The target is CRISPR-associated endoribonuclease Cas2.

Target sequence: MQVILVYDIIEKRVARVLKVCKKYLYWVQNSVFDGEITEAKLEKLKAELKKIINEKEDSIIIYTFKSTRYTKREIIGIKKGGEEIIL

Starting minibinder sequence: MSAYERLAQRILEEVRERGLPDDEYRELESVVNQFPPGDDFAIFMAKQVVRNVRTDPVLVKALIAVLRSELERIREAAAQ

The predicted pose of the binder on its target:
């Protein structure tokens, strides 16, 4: 299944998050990753990220495209006010 | 004009009709027109822009960035 991952991680943790994401996905640009991944590997990625992030300070959004019609959106950590993430 | 090119044009018309901002439209148009004809990934991702342009600007920006990054990877591989 195709996945897009977007994150907003504070400076002291961002290098570790980047290293983990690179194990599973392609680095597109600052804070954006994409790729095809199995559900099992996606759960493993989420578990690794949860060990690194502080859910009160950091934000990760994961978009999963399970079919041409179905997109799942998941947020790990704080939900930023839309204005900071949207732009 | 190929079937791919006709489909790409219909997708671009639709995102414009649904209100994709001009700068993002120009970027999407440029990238889609540079993909090899019949590229399934390009069409799939461009269709995701159509579906999300009215509701999720974060995803739309990411989709366009993903398309640009994939095009760059294809062009770099061809140049090597």
């Amino acid at each position: 299944m195709q996945v897009i991952l977007v994150y907003d991680i504070i400076e002291k943790r961002v290098a570790r998050v980047l290293k983990v994401c690179k194990k599973y996905l392609y680095w597109v640009q600052n804070s954006v990753f994409d790729g095809e991944i199995t559900e099992a590997k996606l759960e493993k990625l989420k578990a690794e990220l949860k060990k690194i992030i502080n859910e009160k300070e950091d934000s990760i959004i994961i978009y999963t495209f399970k079919s041409t019609r179905y997109t799942k959106r998941e947020i790990i950590g704080i939900k930023k006010g839309g204005e900071e993430i949207i732009l | 004009m190929s079937a791919y090119e006709r489909l790409a044009q219909r997708i671009l018309e639709e995102v414009r009709e649904r209100g994709l901002p001009d700068d993002e439209y120009r970027e999407l148009e440029s990238v889609v027109n540079q993909f090899p004809p019949g590229d399934d990934f390009a069409i799939f991702m461009a269709k995701q822009v159509v579906r999300n342009v009215r509701t999720d600007p974060v995803l739309v920006k990411a989709l366009i960035a993903v398309l640009r990054s994939e095009l760059e990877r294809i062009r770099e591989a061809a140049a090597q």

Every structure and every effect on binding described here comes from a model that predicts the complex and rates its interface, and none is measured.

## Variant 1: Leu63Gln

What happens when Leu63Gln puts a polar side chain into the binder's fourth helix?

The modelled interface deteriorates relative to the starting design, which serves as the baseline until a variant improves on it. Leu63 rests against the target's Ile4, whereas with glutamine the binder cannot be placed reliably. A likely reason is that an amide, which needs water or hydrogen-bond partners, is poorly suited to this hydrophobic spot.

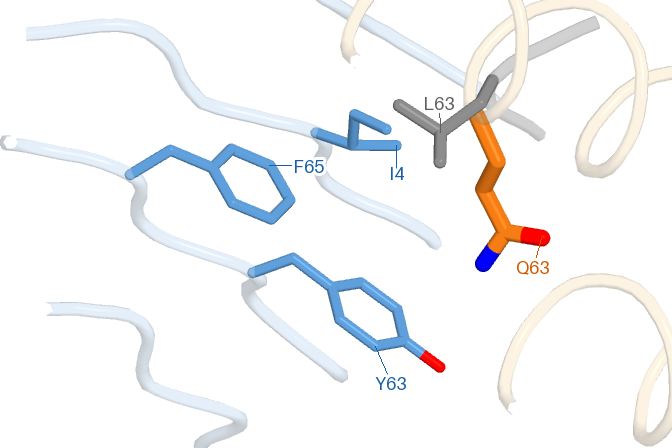
Leu63Gln is shown with the old side chain in gray, the new one in orange, and target residues Ile4, Tyr63 and Phe65 in blue. Dashes in these pictures mark polar contacts in a single prediction; the discussion ignores those that don't recur across predictions.

## Variant 2: Leu59Phe and Leu63Gln

How does Leu63Gln fare alongside Leu59Phe, one turn earlier in helix 4?

The pair is predicted to be deleterious, so both leucines stay. In the baseline, Leu59 lies against the target's Tyr63 and Phe65, and Leu63 against its Ile4. The variant has no dependable placement in which to examine new contacts. Adding an aromatic ring fails to rescue the glutamine, though the ring's own effect is unclear.

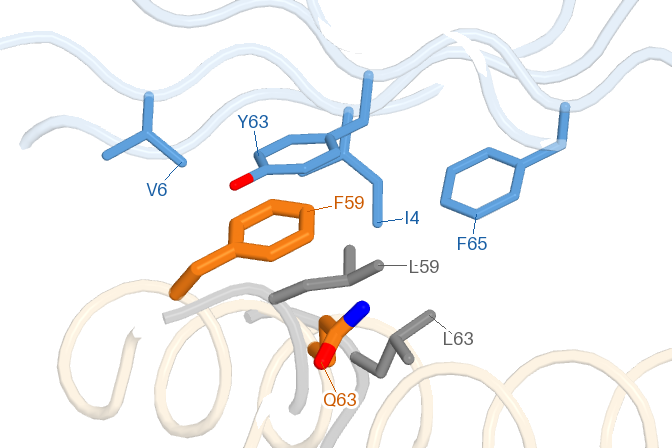
Leu59Phe and Leu63Gln appear with target residues Ile4, Val6, Tyr63 and Phe65.

## Variant 3: Ser69Val

What does Ser69Val do, farther along helix 4?

It makes the modelled interface deteriorate, and serine is retained. Ser69 only grazes the target's Val28. Valine might seem a natural partner for another valine, but the binder's position becomes uncertain. Its branched side chain may crowd the site or sit less comfortably in the helix.

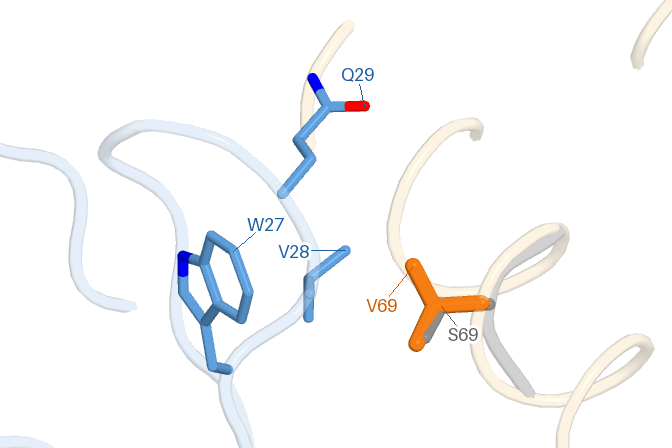
Ser69Val, laid onto the earlier design's pose, is shown with target residues Trp27, Val28 and Gln29.

## Variant 4: Glu24Gln

What follows when Glu24Gln removes a negative charge from helix 2?

The modelled interface improves, and this variant becomes the baseline. Neither side chain keeps up a contact with the target, but the binder shifts, and its Gln48 gains a hydrogen bond to the backbone of the target's Thr68. The benefit appears indirect, and the contacts do not reveal what prompts the shift.

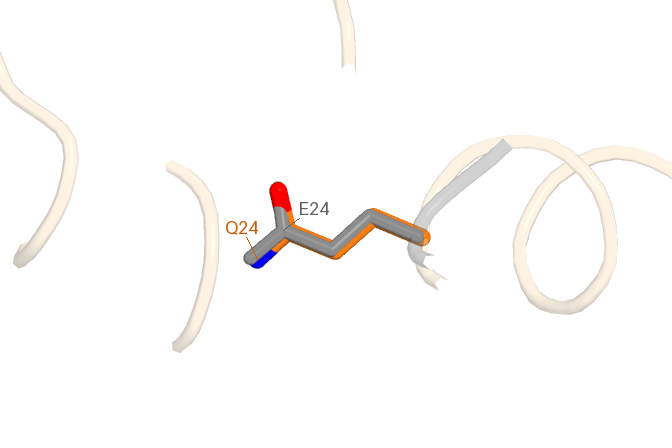
Glu24Gln is shown with no target residue close enough to be drawn.

## Variant 5: Asp39Asn and Val58Ile

How does the design respond to Asp39Asn in a loop together with Val58Ile early in helix 4?

The combination is predicted to be strongly beneficial, and both substitutions join the baseline. Val58 only brushes the target's Val6, Tyr63 and Glu83, while Ile58 settles against its Ile61 and Ile85. Position 39 has no lasting contact in either form, and the binder's Val66 loses its contact with target Val28.

Isoleucine's extra carbon plausibly lets it fill a hydrophobic space that valine leaves open. Since neither substitution is tried alone, however, the credit belongs to the pair.

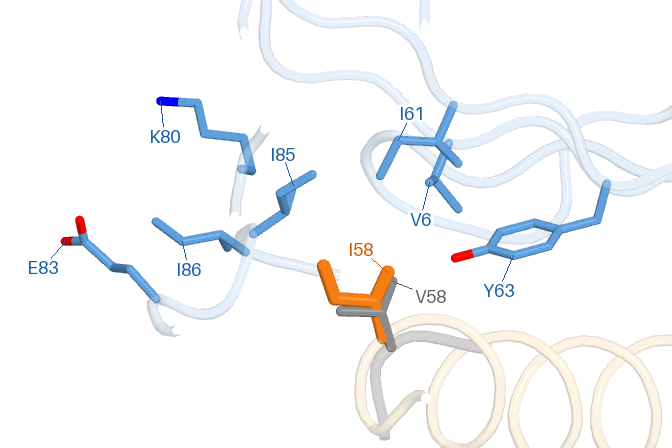
Val58Ile is shown among target residues including Val6, Ile61, Tyr63, Glu83 and Ile85.

## Variant 6: Phe41His and Val66Tyr

What comes of combining Phe41His in helix 3 with Val66Tyr in helix 4?

The modelled interface deteriorates sharply, and neither is kept. Phe41 lightly touches the target's Gln2 and Asp34, and Val66 fits against its Ile4 and Asp34. After the change, no trustworthy arrangement of the complex emerges. Tyrosine may be too large for the space valine occupies, although histidine could contribute as well.

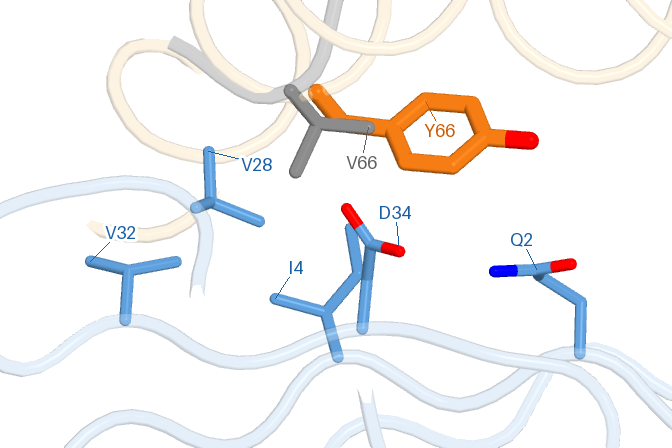
Val66Tyr appears with target residues Gln2, Ile4, Val28, Val32 and Asp34.

## Variant 7: Phe41Met and Asp56Asn

What if Phe41Met is paired with Asp56Asn, in the loop between helices 3 and 4?

This is predicted to be highly deleterious, leaving the baseline unchanged. Asp56 leans on the target's Tyr63, hydrogen-bonds to it, and forms a salt bridge with the target's Arg73. The variant docks differently, with Asn56 just skimming target Val6 and Met41 meeting target Phe65. Neutral asparagine cannot form the salt bridge, which may remove an anchor, but the methionine's share cannot be separated.

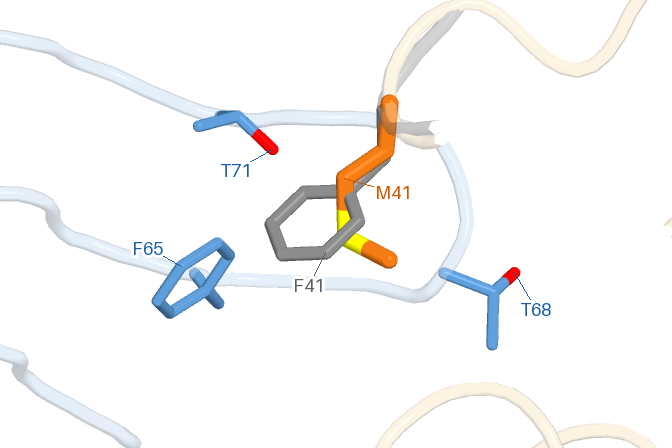
Phe41Met is shown with target residues Phe65, Thr68 and Thr71, with the old binder laid onto the new pose.

## Variant 8: Arg75Glu

What is the effect of Arg75Glu, a charge reversal late in helix 4?

The substitution is predicted to be deleterious and is dropped. Neither arginine nor glutamate consistently touches the target here, so the contacts leave this result unexplained.

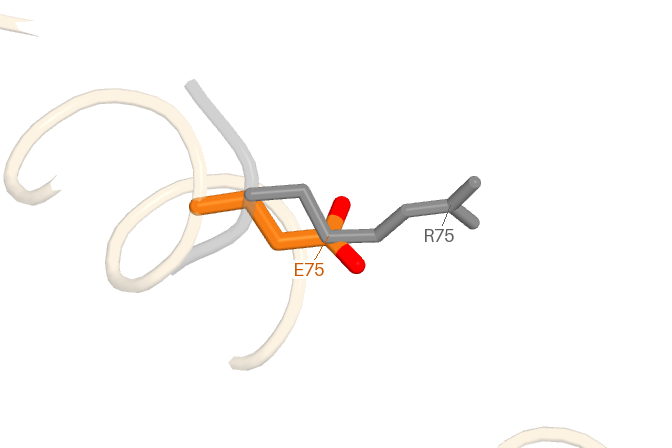
Arg75Glu is shown without target residues, as none is near enough to draw.

## Variant 9: Ala62Ile

How does Ala62Ile, which enlarges a side chain in helix 4, affect the design?

The modelled interface deteriorates greatly, so alanine stays. Ala62 makes only glancing contact with the target's Ile4, Val6, Val32 and Leu87, whereas Ile62 presses against its Ile4, Ile86 and Leu87. The binder's Phe41 also gains contact with target Gln2, and the binder's Arg73 with target Tyr26.

Meanwhile, binder Met45 leaves target Gln2, and binder Asp56 loses both its hydrogen bond and its packing with target Tyr63. The larger side chain seems to act as a wedge, making local contacts at the expense of more useful ones.

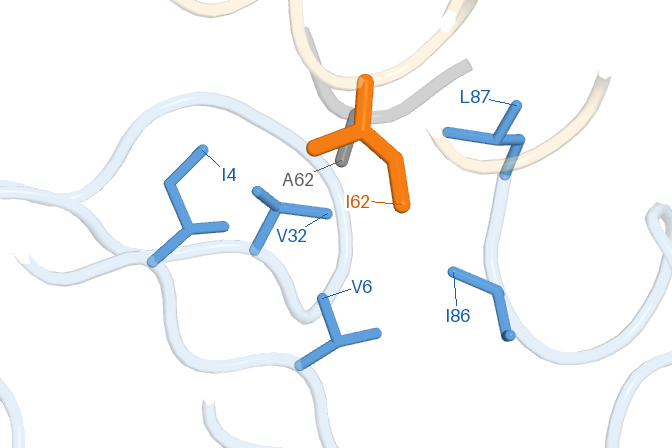
Ala62Ile is shown with target residues Ile4, Val6, Val32, Ile86 and Leu87.

## Variant 10: Phe44Ala and Val66Ala

What happens when Phe44Ala and Val66Ala shorten side chains in helices 3 and 4?

Together they are predicted to be strongly deleterious and are set aside. Phe44 covers the target's Phe65 and Thr68, and Val66 meets its Ile4 and Asp34. With two alanines, the model cannot settle on where the binder sits. Methyl groups probably leave too little nonpolar surface against the target, though either loss could dominate.

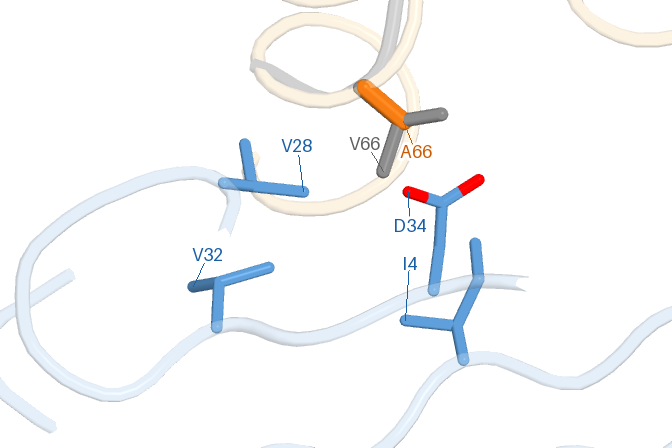
Val66Ala, laid onto the earlier design's pose, appears with target residues Ile4, Val28, Val32 and Asp34.

## Variant 11: Arg51Glu and Ala62Phe

Where does Arg51Glu in helix 3, combined with Ala62Phe, take the design?

The modelled interface deteriorates severely, and the baseline stands. Arg51 hydrogen-bonds to the backbone of the target's Thr68 and lies along its Arg69, despite their shared positive charge. Glutamate could relieve that repulsion, but cannot donate a hydrogen bond as arginine does. Phenylalanine, like isoleucine before it, may overfill the space around Ala62. The variant's docking is too uncertain to check either idea.

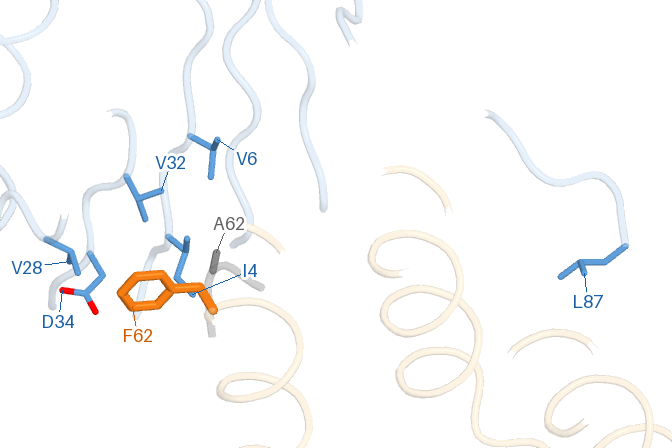
Ala62Phe is shown with target residues Ile4, Val6, Val28, Val32, Asp34 and Leu87.

## Variant 12: Phe44Val and Arg51Pro

What results from Phe44Val and Arg51Pro, both in helix 3?

They are predicted to be deleterious and are not carried forward. Phe44 and Arg51 between them engage the target's Phe65, Thr68 and Arg69, while neither replacement holds a contact. Binder Gln48 also loses its hydrogen bond to target Thr71, and binder Leu63 parts from target Ile4.

New packing of Phe41 with target Gln2, and of Met45 with target Ile4 and Phe65, apparently fails to compensate. Shorter reach is a plausible cause, and proline may also distort the helix.

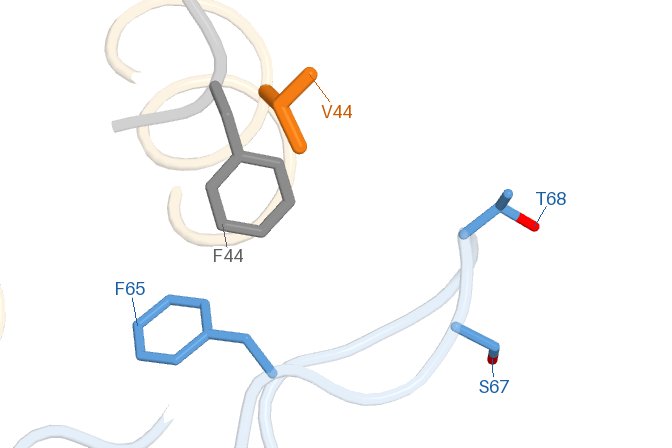
Phe44Val appears with target residues Phe65, Ser67 and Thr68.

## Variant 13: Asn52His and Leu63Ile

What do Asn52His in helix 3 and Leu63Ile in helix 4 do together?

The modelled interface improves, and both enter the baseline. Asn52 has no regular partner on the target, but His52 rests against target Thr71 and hydrogen-bonds to it. Ile63 touches target Ile4 more lightly than leucine does, while binder Met45 gains contact with that residue.

Histidine offers both a flat surface and polar nitrogens, which may suit threonine's mix of methyl and hydroxyl groups. Isoleucine, unlike glutamine, keeps position 63 hydrophobic. Which substitution matters more is unresolved.

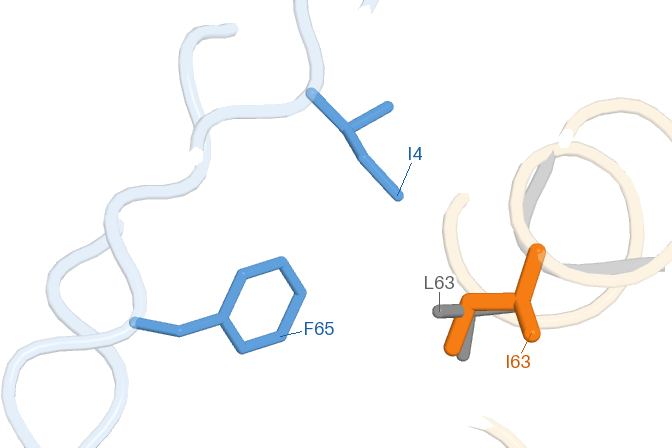
Leu63Ile is shown with target residues Ile4 and Phe65.

## Variant 14: Ala62Ile

How does Ala62Ile behave with His52 and Ile63 in place?

Once again it is predicted to be highly deleterious and is rejected. Alanine's faint contacts give way to firm ones with the target's Ile4 and Ile86, and binder Ile58 also reaches Ile86. Yet binder Met45 loses target Gln2 and Ile4, and binder Asp56 loses its hydrogen bond to target Tyr63. Similar losses in two backgrounds strengthen the inference that position 62 needs to be small.

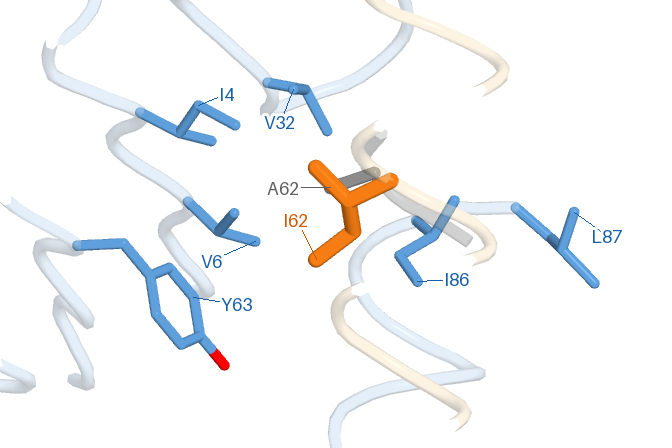
Ala62Ile appears with target residues Ile4, Val6, Val32, Tyr63, Ile86 and Leu87.

## Variant 15: Val66Leu

What happens when Val66Leu adds one carbon to a side chain in helix 4?

The modelled interface deteriorates, so valine remains. Both side chains sit against the target's Ile4, Val28 and Asp34. The differences lie elsewhere, as binder His52 loses its packing with target Thr71, and binder Ser69 with target Val28. The longer leucine may nudge the binder away from those partners.

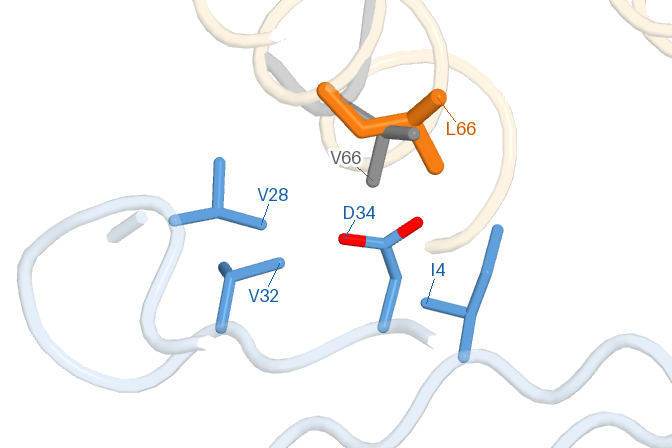
Val66Leu is shown with target residues Ile4, Val28, Val32 and Asp34.

## Variant 16: Leu59Phe and Val66Leu

And if Val66Leu is accompanied by Leu59Phe?

The prediction is strongly deleterious, and neither is adopted. In the baseline, Leu59 lies against the target's Tyr63 and Val66 against its Ile4, Val28 and Asp34, but the variant cannot be positioned with any assurance. The setback exceeds that of Val66Leu alone, suggesting that the ring at position 59 adds to the crowding.

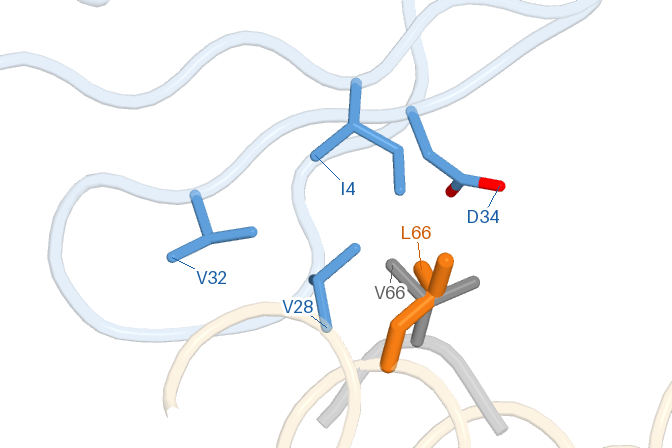
Val66Leu, from the double substitution, appears with target residues Ile4, Val28, Val32 and Asp34.

## Variant 17: Leu7Glu and Arg18Lys

How do Leu7Glu and Arg18Lys, both in helix 1, affect the design?

They are predicted to be roughly neutral, and the baseline is retained. Neither position engages the target consistently before or after, which fits with helix 1 lying outside the interface.

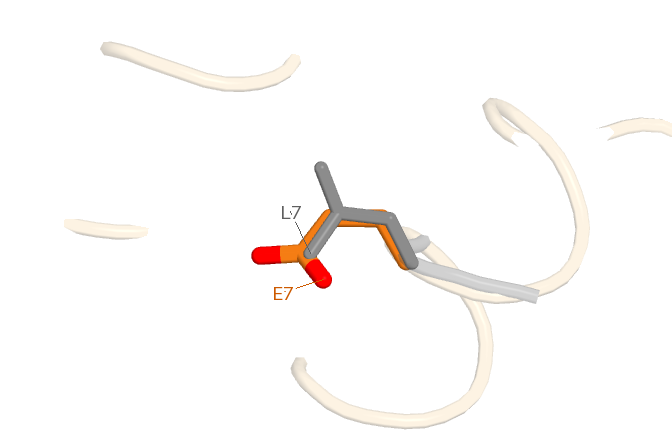
Leu7Glu is shown with no target residue near enough to be drawn.

## What Cas2 wants from a binder

The best design overall is variant 13, which carries Glu24Gln, Asp39Asn, Asn52His, Val58Ile and Leu63Ile. Its modelled interface is greatly improved over the start and is predicted with confidence.

Final sequence: MSAYERLAQRILEEVRERGLPDDQYRELESVVNQFPPGNDFAIFMAKQVVRHVRTDPILVKAIIAVLRSELERIREAAAQ

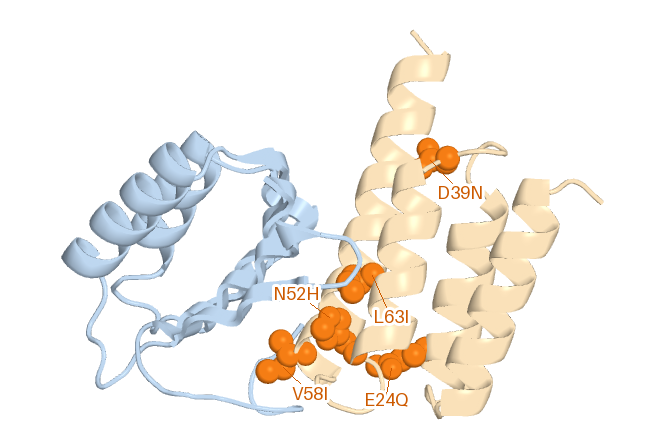
The whole final complex is shown with the target in pale blue, the binder in pale orange, and side chains that differ from the start as orange spheres.

The predictions favor a binder that lays helices 3 and 4 across the target's strands, with hydrophobic side chains closely matched to the available space. On helix 4, Ile58 reaches the target's Val6, Ile61 and Ile85, Leu59 meets its Tyr63, and Val66 fits against its Ile4, Val28 and Asp34. Position 62 does best as a small alanine, and position 63 as a nonpolar leucine or isoleucine. On helix 3, the aromatic Phe44 covers target Phe65, and the flexible Met45 reaches target Gln2 and Ile4.

Around this core, the favored design supplies specific polar partners. Gln48 and Arg51 hydrogen-bond to the backbone of target Thr68, and Gln48 and His52 to target Thr71. The acidic Asp56 engages the target's Tyr63 and Arg73, while the binder's own Arg73 forms a salt bridge with target Asp34.

The predictions disfavor extra bulk at binder positions 62 and 66, glutamine at 63, valine at 69 and glutamate at 75. They also argue against replacing Phe41, Phe44, Arg51, Asp56 or Leu59, although that evidence comes only from paired substitutions. Above all, they favor judging a side chain by its effect on the whole interface, since a residue can gain contacts while its neighbors lose theirs.